The target was a bacterial JAB domain-containing protein, and the binder was a 124-residue nanobody. Structures and effects on binding were all computed, and none was measured. Numbering is sequential along each chain, with no antibody scheme applied.

Target sequence: MTNESTLFLRANGKKLKLSHAVILKMKEYRQDAYWKTEAGGILLGRHIIESKDIIVDSISTPLSGDKQTRFSFFRKAKRHQKLIDKVWHESNGTLNYLGEWHTHPESLPSPSNIDLRNWKRKLKQDKFYSDYLYFIIVGIQEIFVWEGCKSTYNINKLQKET

Starting nanobody: QVQLVESGGGLVQTGDSLRLSCAASGRTDDILLMGWFRQAPGKERELVAAITWSRGYTWYADFAKGRFTISRDNAKNMLYLRMSSLKPEDTAVYYCAANTRPSRKRREAAFDYWGQGTQVTVSS

Folding the sequences together gives this model.
């Protein structure tokens, strides 16, 4: 069995790719049993200069063995920014903050009103230089992706390709 | 460093309703998940219901569906279990439990803080 990535079609016709490793890591945290807590983290990856595609290469997680990539929803925003800055610096500016992910205990997840307010708040902050942020909800059966536009604050669900 | 104290247990008759409460104190900001478990004499402790603390998603054991309702009040740090249509087989010690950190542990082992329990006795 070969490793599979998942492609999403962006509004501009370019692609967002979730690497197979990222998908497998997200699936470890699915809330498919009563003892599973909500999990989440940040999305890290690359903007491909020539194609304008976006690649999500890695994520932070709550149970990472590396304390520097360990994520907590209840930690202050300055700690999140410190992780983002560190990763950007160590990669010589090639690994960027792309957004956030979290889990829902639903088969086919949808954002709550609280999720939408939080996403819009993040689009309005000046702590990133990208035109877009990505928001991922990991459900029990499906992983869904939304694209937020910094200039319009519009948030649109992306269609999975294939 | 979370302390859990249950209340509301007692002796009731078949068909009655009862509401259990659990007060959480200490480092309550760390709570991720809470639940009610029960243990009848000579039986293993079993889940009754669980709720995610922040978002309020619920799970119920099959015997609890339709009869029991778990809820929480984040502002007061309270967990509740409303039990209706009680039966003699619901007789047990009921425990409040909390999970305060992510782990790979499963079932009751995932809960790192426990109350001392409150007795519920349902007579026929």
């Amino acid at each position: 069995m070969t490793n599979e990535s998942t492609l999403f079609l962006r509004a501009n016709g370019k692609k967002l790719k979730l690497s197979h490793a990222v998908i497998l890591k997200m699936k470890e945290y699915r809330q498919d049993a009563y003892w599973k807590t909500e999990a989440g983290g940040i999305l890290l990856g690359r903007h491909i200069i020539e194609s304008k595609d976006i690649i999500v290469d890695s994520i932070s997680t709550p149970l990472s063995g590396d304390k520097q990539t360990r994520f907590s929803f209840f930690r202050k925003a300055k700690r999140h920014q410190k992780l983002i800055d560190k990763v950007w610096h160590e990669s010589n500016g090639t690994l960027n903050y792309l957004g956030e992910w979290h889990t829902h205990p639903e088969s086919l997840p949808s954002p709550s009103n609280i999720d939408l307010r939080n996403w819009k708040r993040k689009l309005k902050q000046d702590k990133f230089y990208s035109d877009y942020l990505y928001f991922i909800i990991v459900g029990i059966q499906e992983i869904f992706v939304w694209e937020g536009c910094k200039s319009t604050y519009n948030i649109n669900k992306l269609q999975k390709e294939t | 460093q979370v302390q859990l104290v249950e209340s509301g247990g007692g002796l009731v008759q078949t068909g009655d309703s009862l509401r259990l409460s659990c007060a959480a104190s200490g480092r309550t900001d760390d709570i991720l998940l809470m639940g009610w478990f029960r243990q009848a004499p000579g039986k293993e402790r079993e889940l009754v219901a669980a709720i995610t603390w922040s978002r309020g998603y619920t799970w119920y054991a099959d015997f609890a569906k339709g009869r029991f309702t778990i809820s929480r009040d984040n502002a007061k740090n309270m967990l509740y279990l409303r039990m209706s249509s009680l039966k003699p087989e619901d007789t047990a010690v009921y425990y409040c439990a909390a999970n305060t950190r992510p782990s790979r542990k499963r079932r009751e082992a995932a809960f790192d803080y426990w109350g001392q329990g409150t007795q519920v006795t349902v007579s026929s």

The site was mostly loops. One carried the target's Tyr34, Trp35, Thr37 and Glu38, with Pro62, Leu63 and Phe74 nearby. Another ran from His104 to Glu106, near His102 on a strand and Asp115 on a helix. Each round edited the best design so far, called the template.

## Round 1: S103G, R104K, E108F

With S103G, R104K and E108F, the interface was predicted to bind far worse. In CDR3, Arg104 had rested against target Leu63, while Ser103 grazed that residue and Glu108 grazed target Tyr34. The variant found no reliable pose, so no single edit could be blamed.

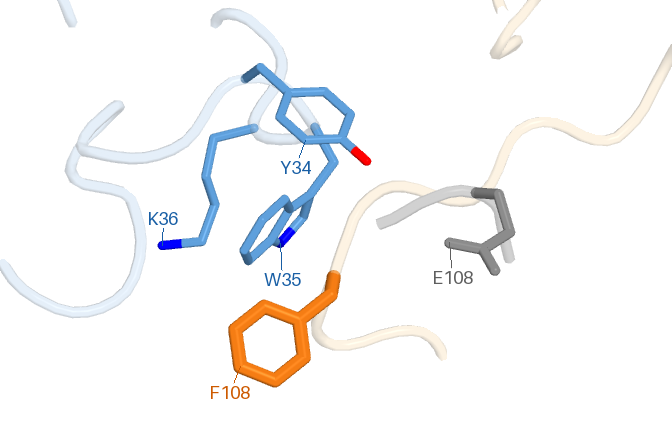
E108F overlaid on the earlier pose near Tyr34, Trp35 and Lys36, with the old side chain gray, the new one orange and target residues blue. These views use one predicted model apiece and draw its polar contacts as dashes; the text counts only contacts that most of the models share.

## Round 2: R55Y, R104I

The binder bearing R55Y and R104I was expected to stick far worse than the template. Arg55 in CDR2 had formed salt bridges with target Glu38 and Asp115. Tyrosine hydrogen-bonded to target His104 and Asp115 but could not pair charges, a plausible cost in this acidic spot. Binder Ile104 only brushed target Leu63.

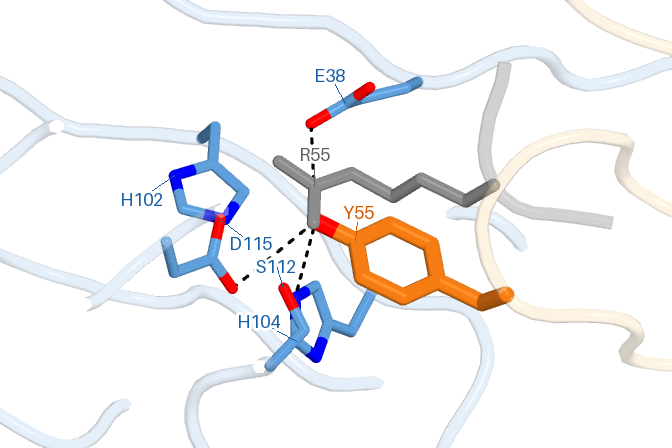
R55Y among target Glu38, His102, His104 and Asp115.

## Round 3: D29S, Y57L, R107E

D29S, Y57L and R107E brought a large predicted loss in affinity. Tyr57 in CDR2 had hydrogen-bonded to target His104 and Glu106, whereas leucine, lacking a hydroxyl, kept only the packing against Pro105. That probably mattered more than the other edits, since binder Asp29 had hardly reached the target and Glu107 still lay against target Trp35.

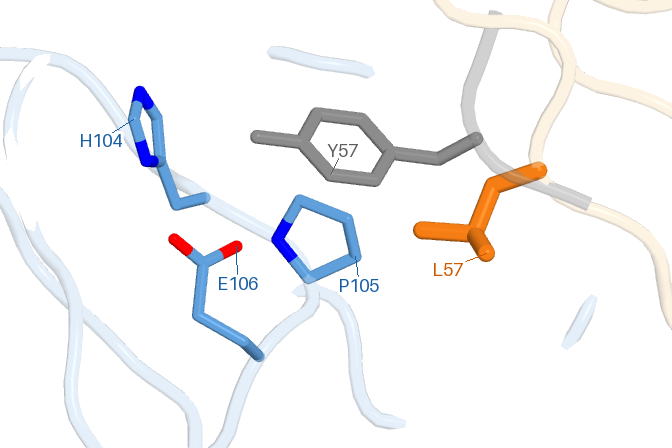
Y57L beside target His104, Pro105 and Glu106.

## Round 4: L32F, L33P, S103E

For L32F, L33P and S103E, modelled binding was far weaker. The two CDR1 leucines had flanked target Thr37, with Leu32 also reaching target Phe74 and Leu33 reaching Trp35. A bulkier ring, a constrained backbone and a new charge arrived together, and no dependable pose remained to separate their effects.

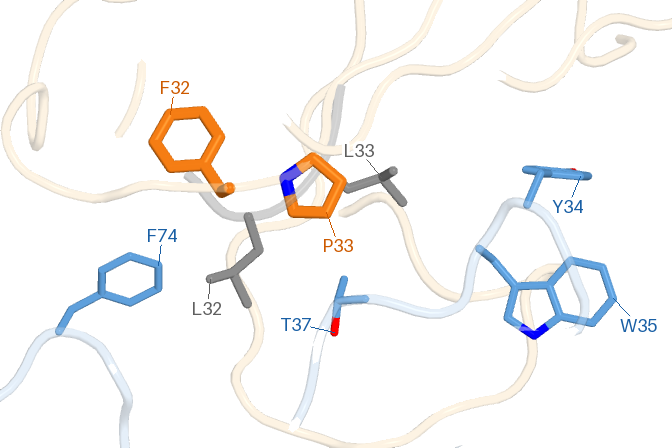
L32F and L33P overlaid on the earlier pose near target Trp35, Thr37 and Phe74.

## Round 5: D29G, S103N, R107S

The nanobody carrying D29G, S103N and R107S was predicted to hold less well than the template. Binder Asn103 added hydrogen bonds to target Thr37, and Ser107 stayed against target Trp35. However, binder Leu32 left target Phe74 and binder Pro102 left Leu63, so lost nonpolar packing may have outweighed the polar gains.

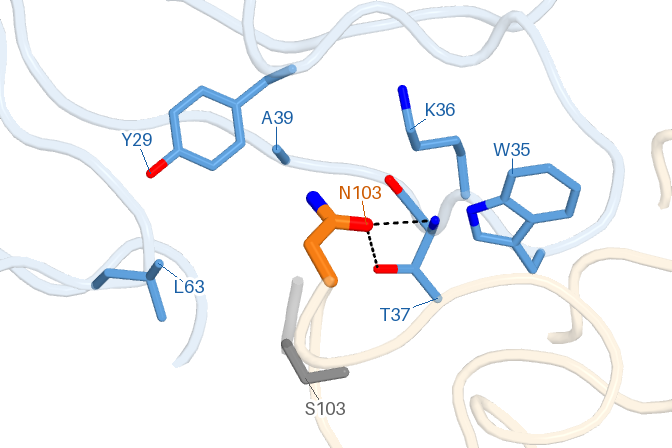
S103N near target Trp35, Thr37 and Leu63.

## Round 6: R104I, R106S

R104I with R106S gave a computed loss in affinity. Binder Ile104 again largely let go of target Leu63, while Ser106 still touched target Trp35, so the contacts explained little. The drop was milder than when R104I accompanied R55Y, hinting that Tyr55 had been costly.

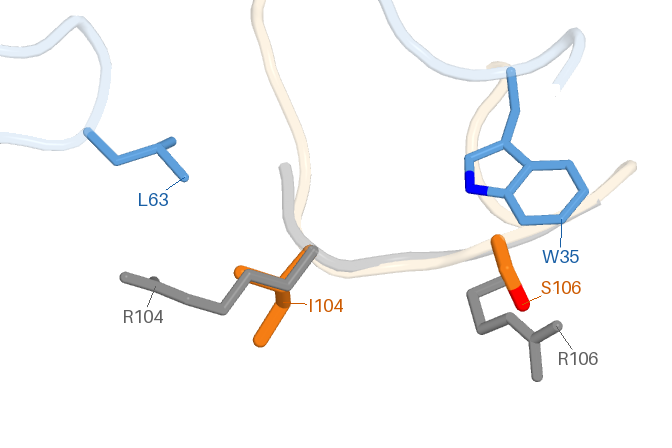
R104I and R106S with target Leu63 and Trp35.

## Round 7: R55H, N99Y, R106Q

With R55H, N99Y and R106Q, predicted binding was far worse, and no pose could be trusted. Histidine is shorter than arginine and mostly neutral, so it probably served target Glu38 and Asp115 poorly. The larger ring at binder position 99, where asparagine had skimmed target Thr37, could also have contributed.

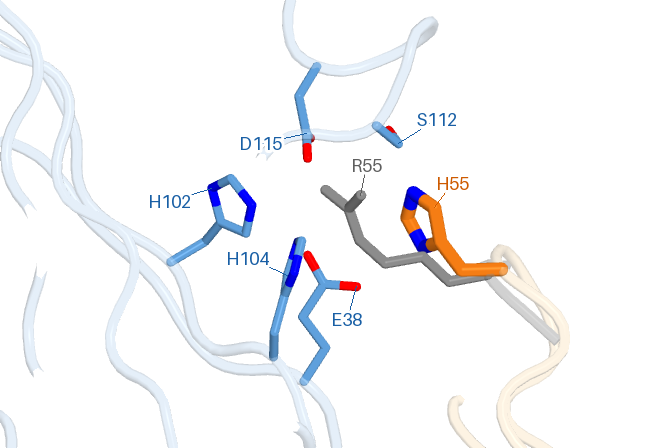
R55H overlaid on the earlier pose near target Glu38, His102 and Asp115.

## Round 8: L32M, F111L

The binder with L32M and F111L was modelled to stick far worse than the template, and it lacked a convincing pose. Both edits preserved hydrophobicity, but F111L removed a CDR3 ring from target Tyr34, and L32M reshaped the contact with target Thr37 and Phe74. Shape may have mattered more than greasiness.

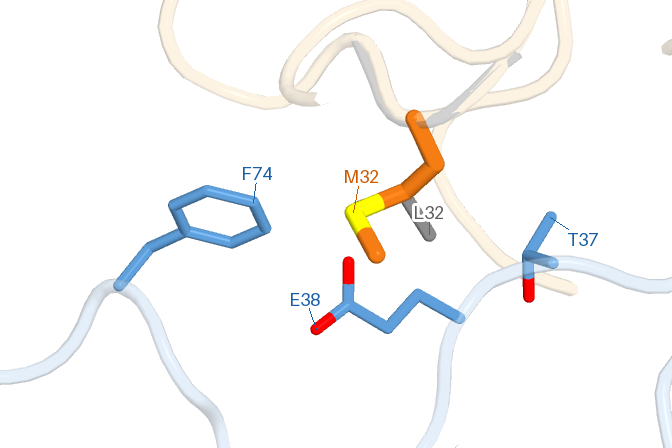
L32M overlaid on the earlier pose near target Thr37, Glu38 and Phe74.

## Round 9: L33V, A50E, W59Y

L33V, A50E and W59Y cost a great deal of predicted affinity and left the pose uncertain. In CDR2, Ala50 and Trp59 had both packed against target Tyr34. Glutamate put a charge into that nonpolar cradle and tyrosine offered a smaller ring, while L33V shortened a side chain touching target Trp35 and Thr37. Any of these could have hurt.

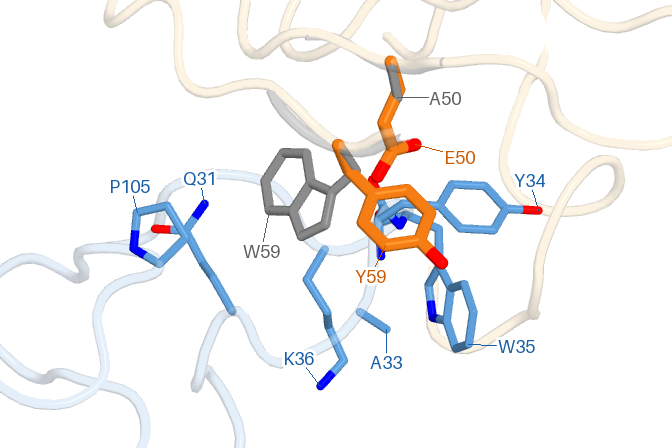
W59Y and A50E overlaid on the earlier pose near target Ala33, Tyr34 and Pro105.

## Round 10: R55K, N99I, R104Q

For R55K, N99I and R104Q, the interface was predicted to bind better, and this variant became the template. Binder Lys55 kept the salt bridges to target Glu38 and Asp115 and hydrogen-bonded to His102 and His104. Ile99 in CDR3 packed against target Trp35 and Thr37, a likely advantage over the small, polar asparagine, though no edit was isolated. Binder Gln104 scarcely reached target Leu63, suggesting that this contact was dispensable.

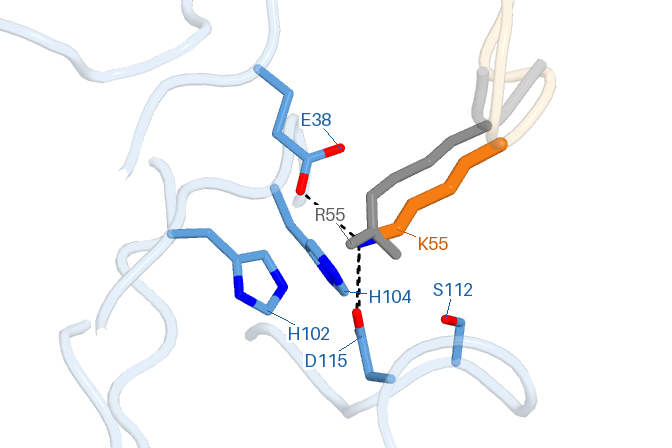
R55K among target Glu38, His102, His104 and Asp115.

## Round 11: L33P, S54T

The nanobody bearing L33P and S54T was expected to stick worse than the new template. Binder Pro33 still met target Thr37, and Thr54, like serine, only grazed target Ile114. The pose shifted, however, parting binder Ile99 from target Thr37 and binder Arg106 from Trp35, despite new hydrogen bonds from binder Ser103. Proline may have bent CDR1 unfavorably.

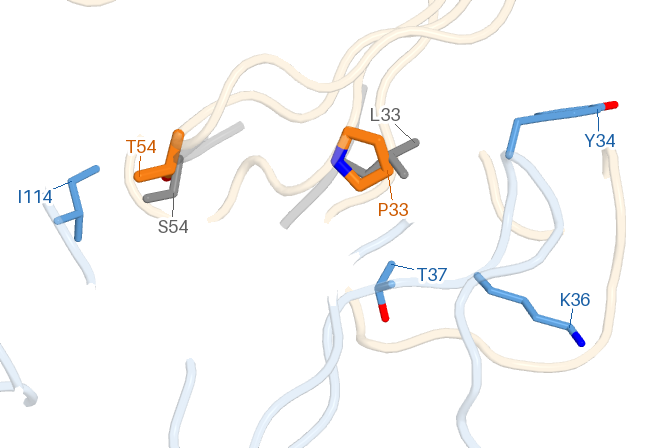
L33P and S54T with target Thr37 and Ile114.

## Round 12: P102W, R106I, A110S

P102W, R106I and A110S produced a steep fall in computed affinity, with no credible pose. Pro102 in CDR3 had nestled against target Pro62 and Leu63, where tryptophan may have been too bulky. The other two edits both altered side chains lying against target Trp35.

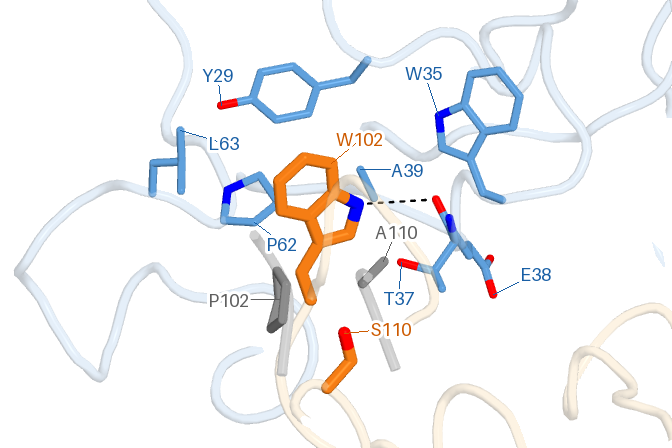
P102W and A110S near target Trp35, Pro62 and Leu63.

## Round 13: L33F, A50V, P102F

With L33F, A50V and P102F, modelled binding was far worse. Binder Phe33 added target Lys36, Val50 stayed on target Tyr34, and Phe102 traded target Leu63 for Tyr29 and Ser64. The pose moved and binder Ala110 lost target Trp35, as though three enlarged side chains had pushed the nanobody out of register.

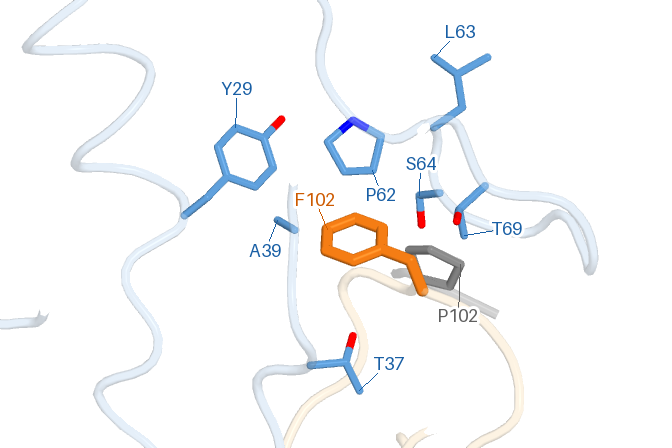
P102F near target Tyr29, Pro62, Leu63 and Ser64.

## Round 14: Y57R, W59Y, I99R

The binder carrying Y57R, W59Y and I99R was predicted to hold less tightly than the template. Its Arg57 lost the hydrogen bonds to target His104 and Glu106, Tyr59 kept target Tyr34 but lost Ala33 and Pro105, and Arg99 exchanged packing for a hydrogen bond to the backbone of target Trp35. In the shifted pose, binder Lys55 also lost its bonds to both target histidines.

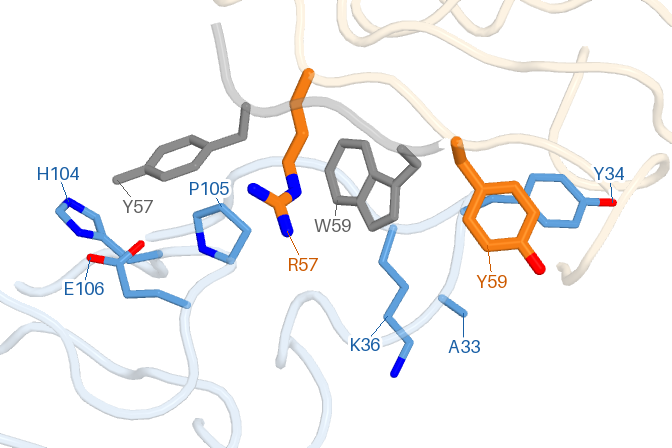
W59Y and Y57R beside target Tyr34, His104, Pro105 and Glu106.

## Round 15: S54I, P102M

S54I and P102M gave a predicted gain in affinity, and both were carried into the template. Ile54 in CDR2 packed against target Phe74, whereas serine had merely skimmed Ile114. Binder Met102 kept target Pro62 and Leu63 and added Tyr29 and Ala39. Its flexible chain plausibly fitted where rigid rings had not, although the two edits shared the credit.

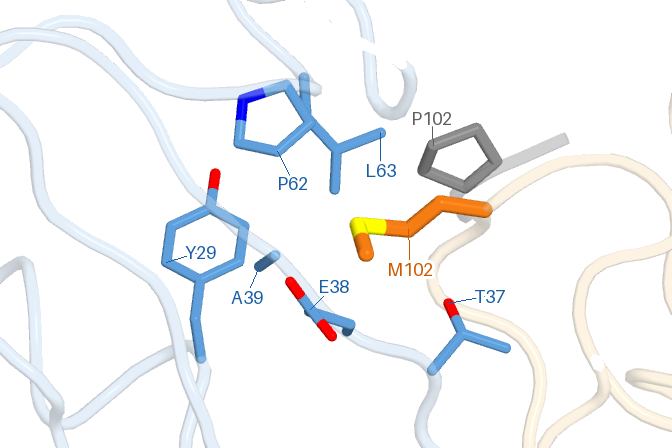
P102M among target Tyr29, Ala39, Pro62 and Leu63.

## Round 16: W59Y, A110V

For W59Y with A110V, predicted binding was far weaker and the pose was unresolved. Binder Trp59 had spanned target Tyr34 and Pro105, and valine may have crowded target Trp35 where alanine had fitted. Every variant containing W59Y had now lost ground, though always alongside other edits.

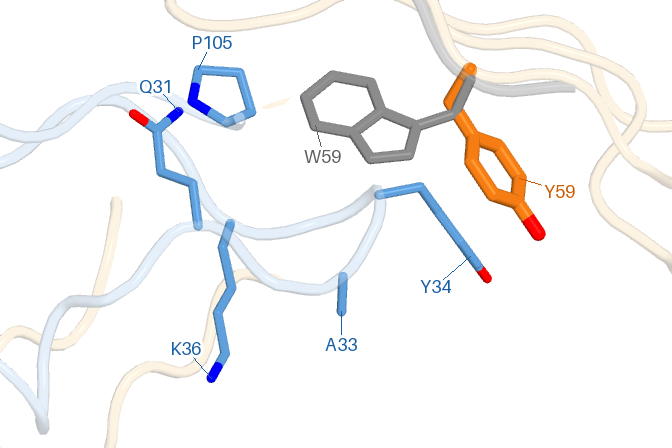
W59Y overlaid on the earlier pose near target Ala33, Tyr34 and Pro105.

## Round 17: L32S, R107D

The nanobody with L32S and R107D was expected to stick about as well as the template, which was kept. Binder Ser32 held target Thr37 and added Phe71, while Asp107 remained against target Trp35 despite the reversed charge. Neither leucine nor arginine appeared essential here.

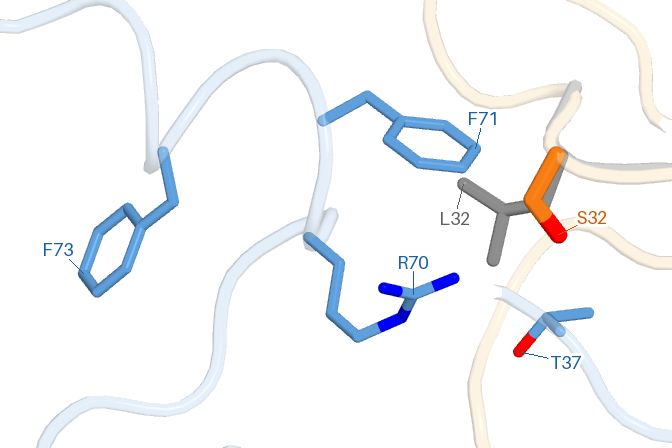
L32S near target Thr37, Phe71 and Phe73.

## What the target wanted

The best design came from round 15 and carried S54I, R55K, N99I, P102M and R104Q. It was predicted to bind far better than the start, with a confidently modelled interface.

Final nanobody: QVQLVESGGGLVQTGDSLRLSCAASGRTDDILLMGWFRQAPGKERELVAAITWIKGYTWYADFAKGRFTISRDNAKNMLYLRMSSLKPEDTAVYYCAAITRMSQKRREAAFDYWGQGTQVTVSS

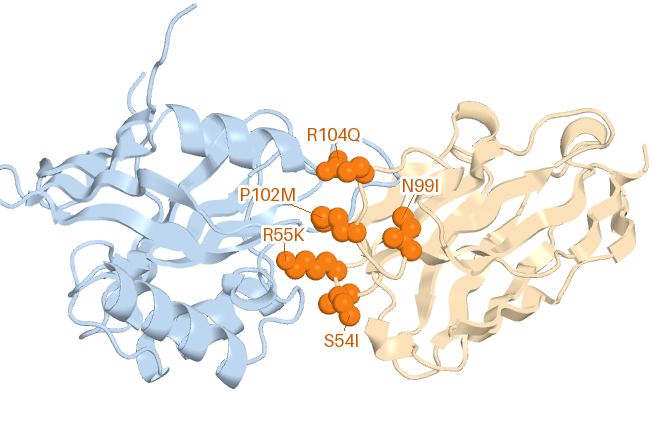
The final complex, with the target pale blue, the binder pale orange and side chains that differ from the start as orange spheres.

The predictions favored a snug nonpolar surround for the target's two aromatic loop residues. Binder Phe37, Leu47, Trp59 and Phe111 enclosed target Tyr34, while binder Ile99, Arg106, Arg107 and Ala110 lined Trp35. On the polar side, they favored a long, positive side chain at binder position 55 for target Glu38 and Asp115, and tyrosine at 57 for target His104 and Glu106. Both improvements added aliphatic packing: binder Ile99 on target Trp35 and Thr37, then Ile54 on Phe74 and Met102 among Tyr29, Ala39, Pro62 and Leu63.

Since edits always came in groups, the warnings were inferences. The predictions disfavored losing the charge at binder position 55, replacing Tyr57, shrinking the rings at 59 or 111, placing aromatics at 102 or proline at 33, and enlarging the alanines at 50 and 110.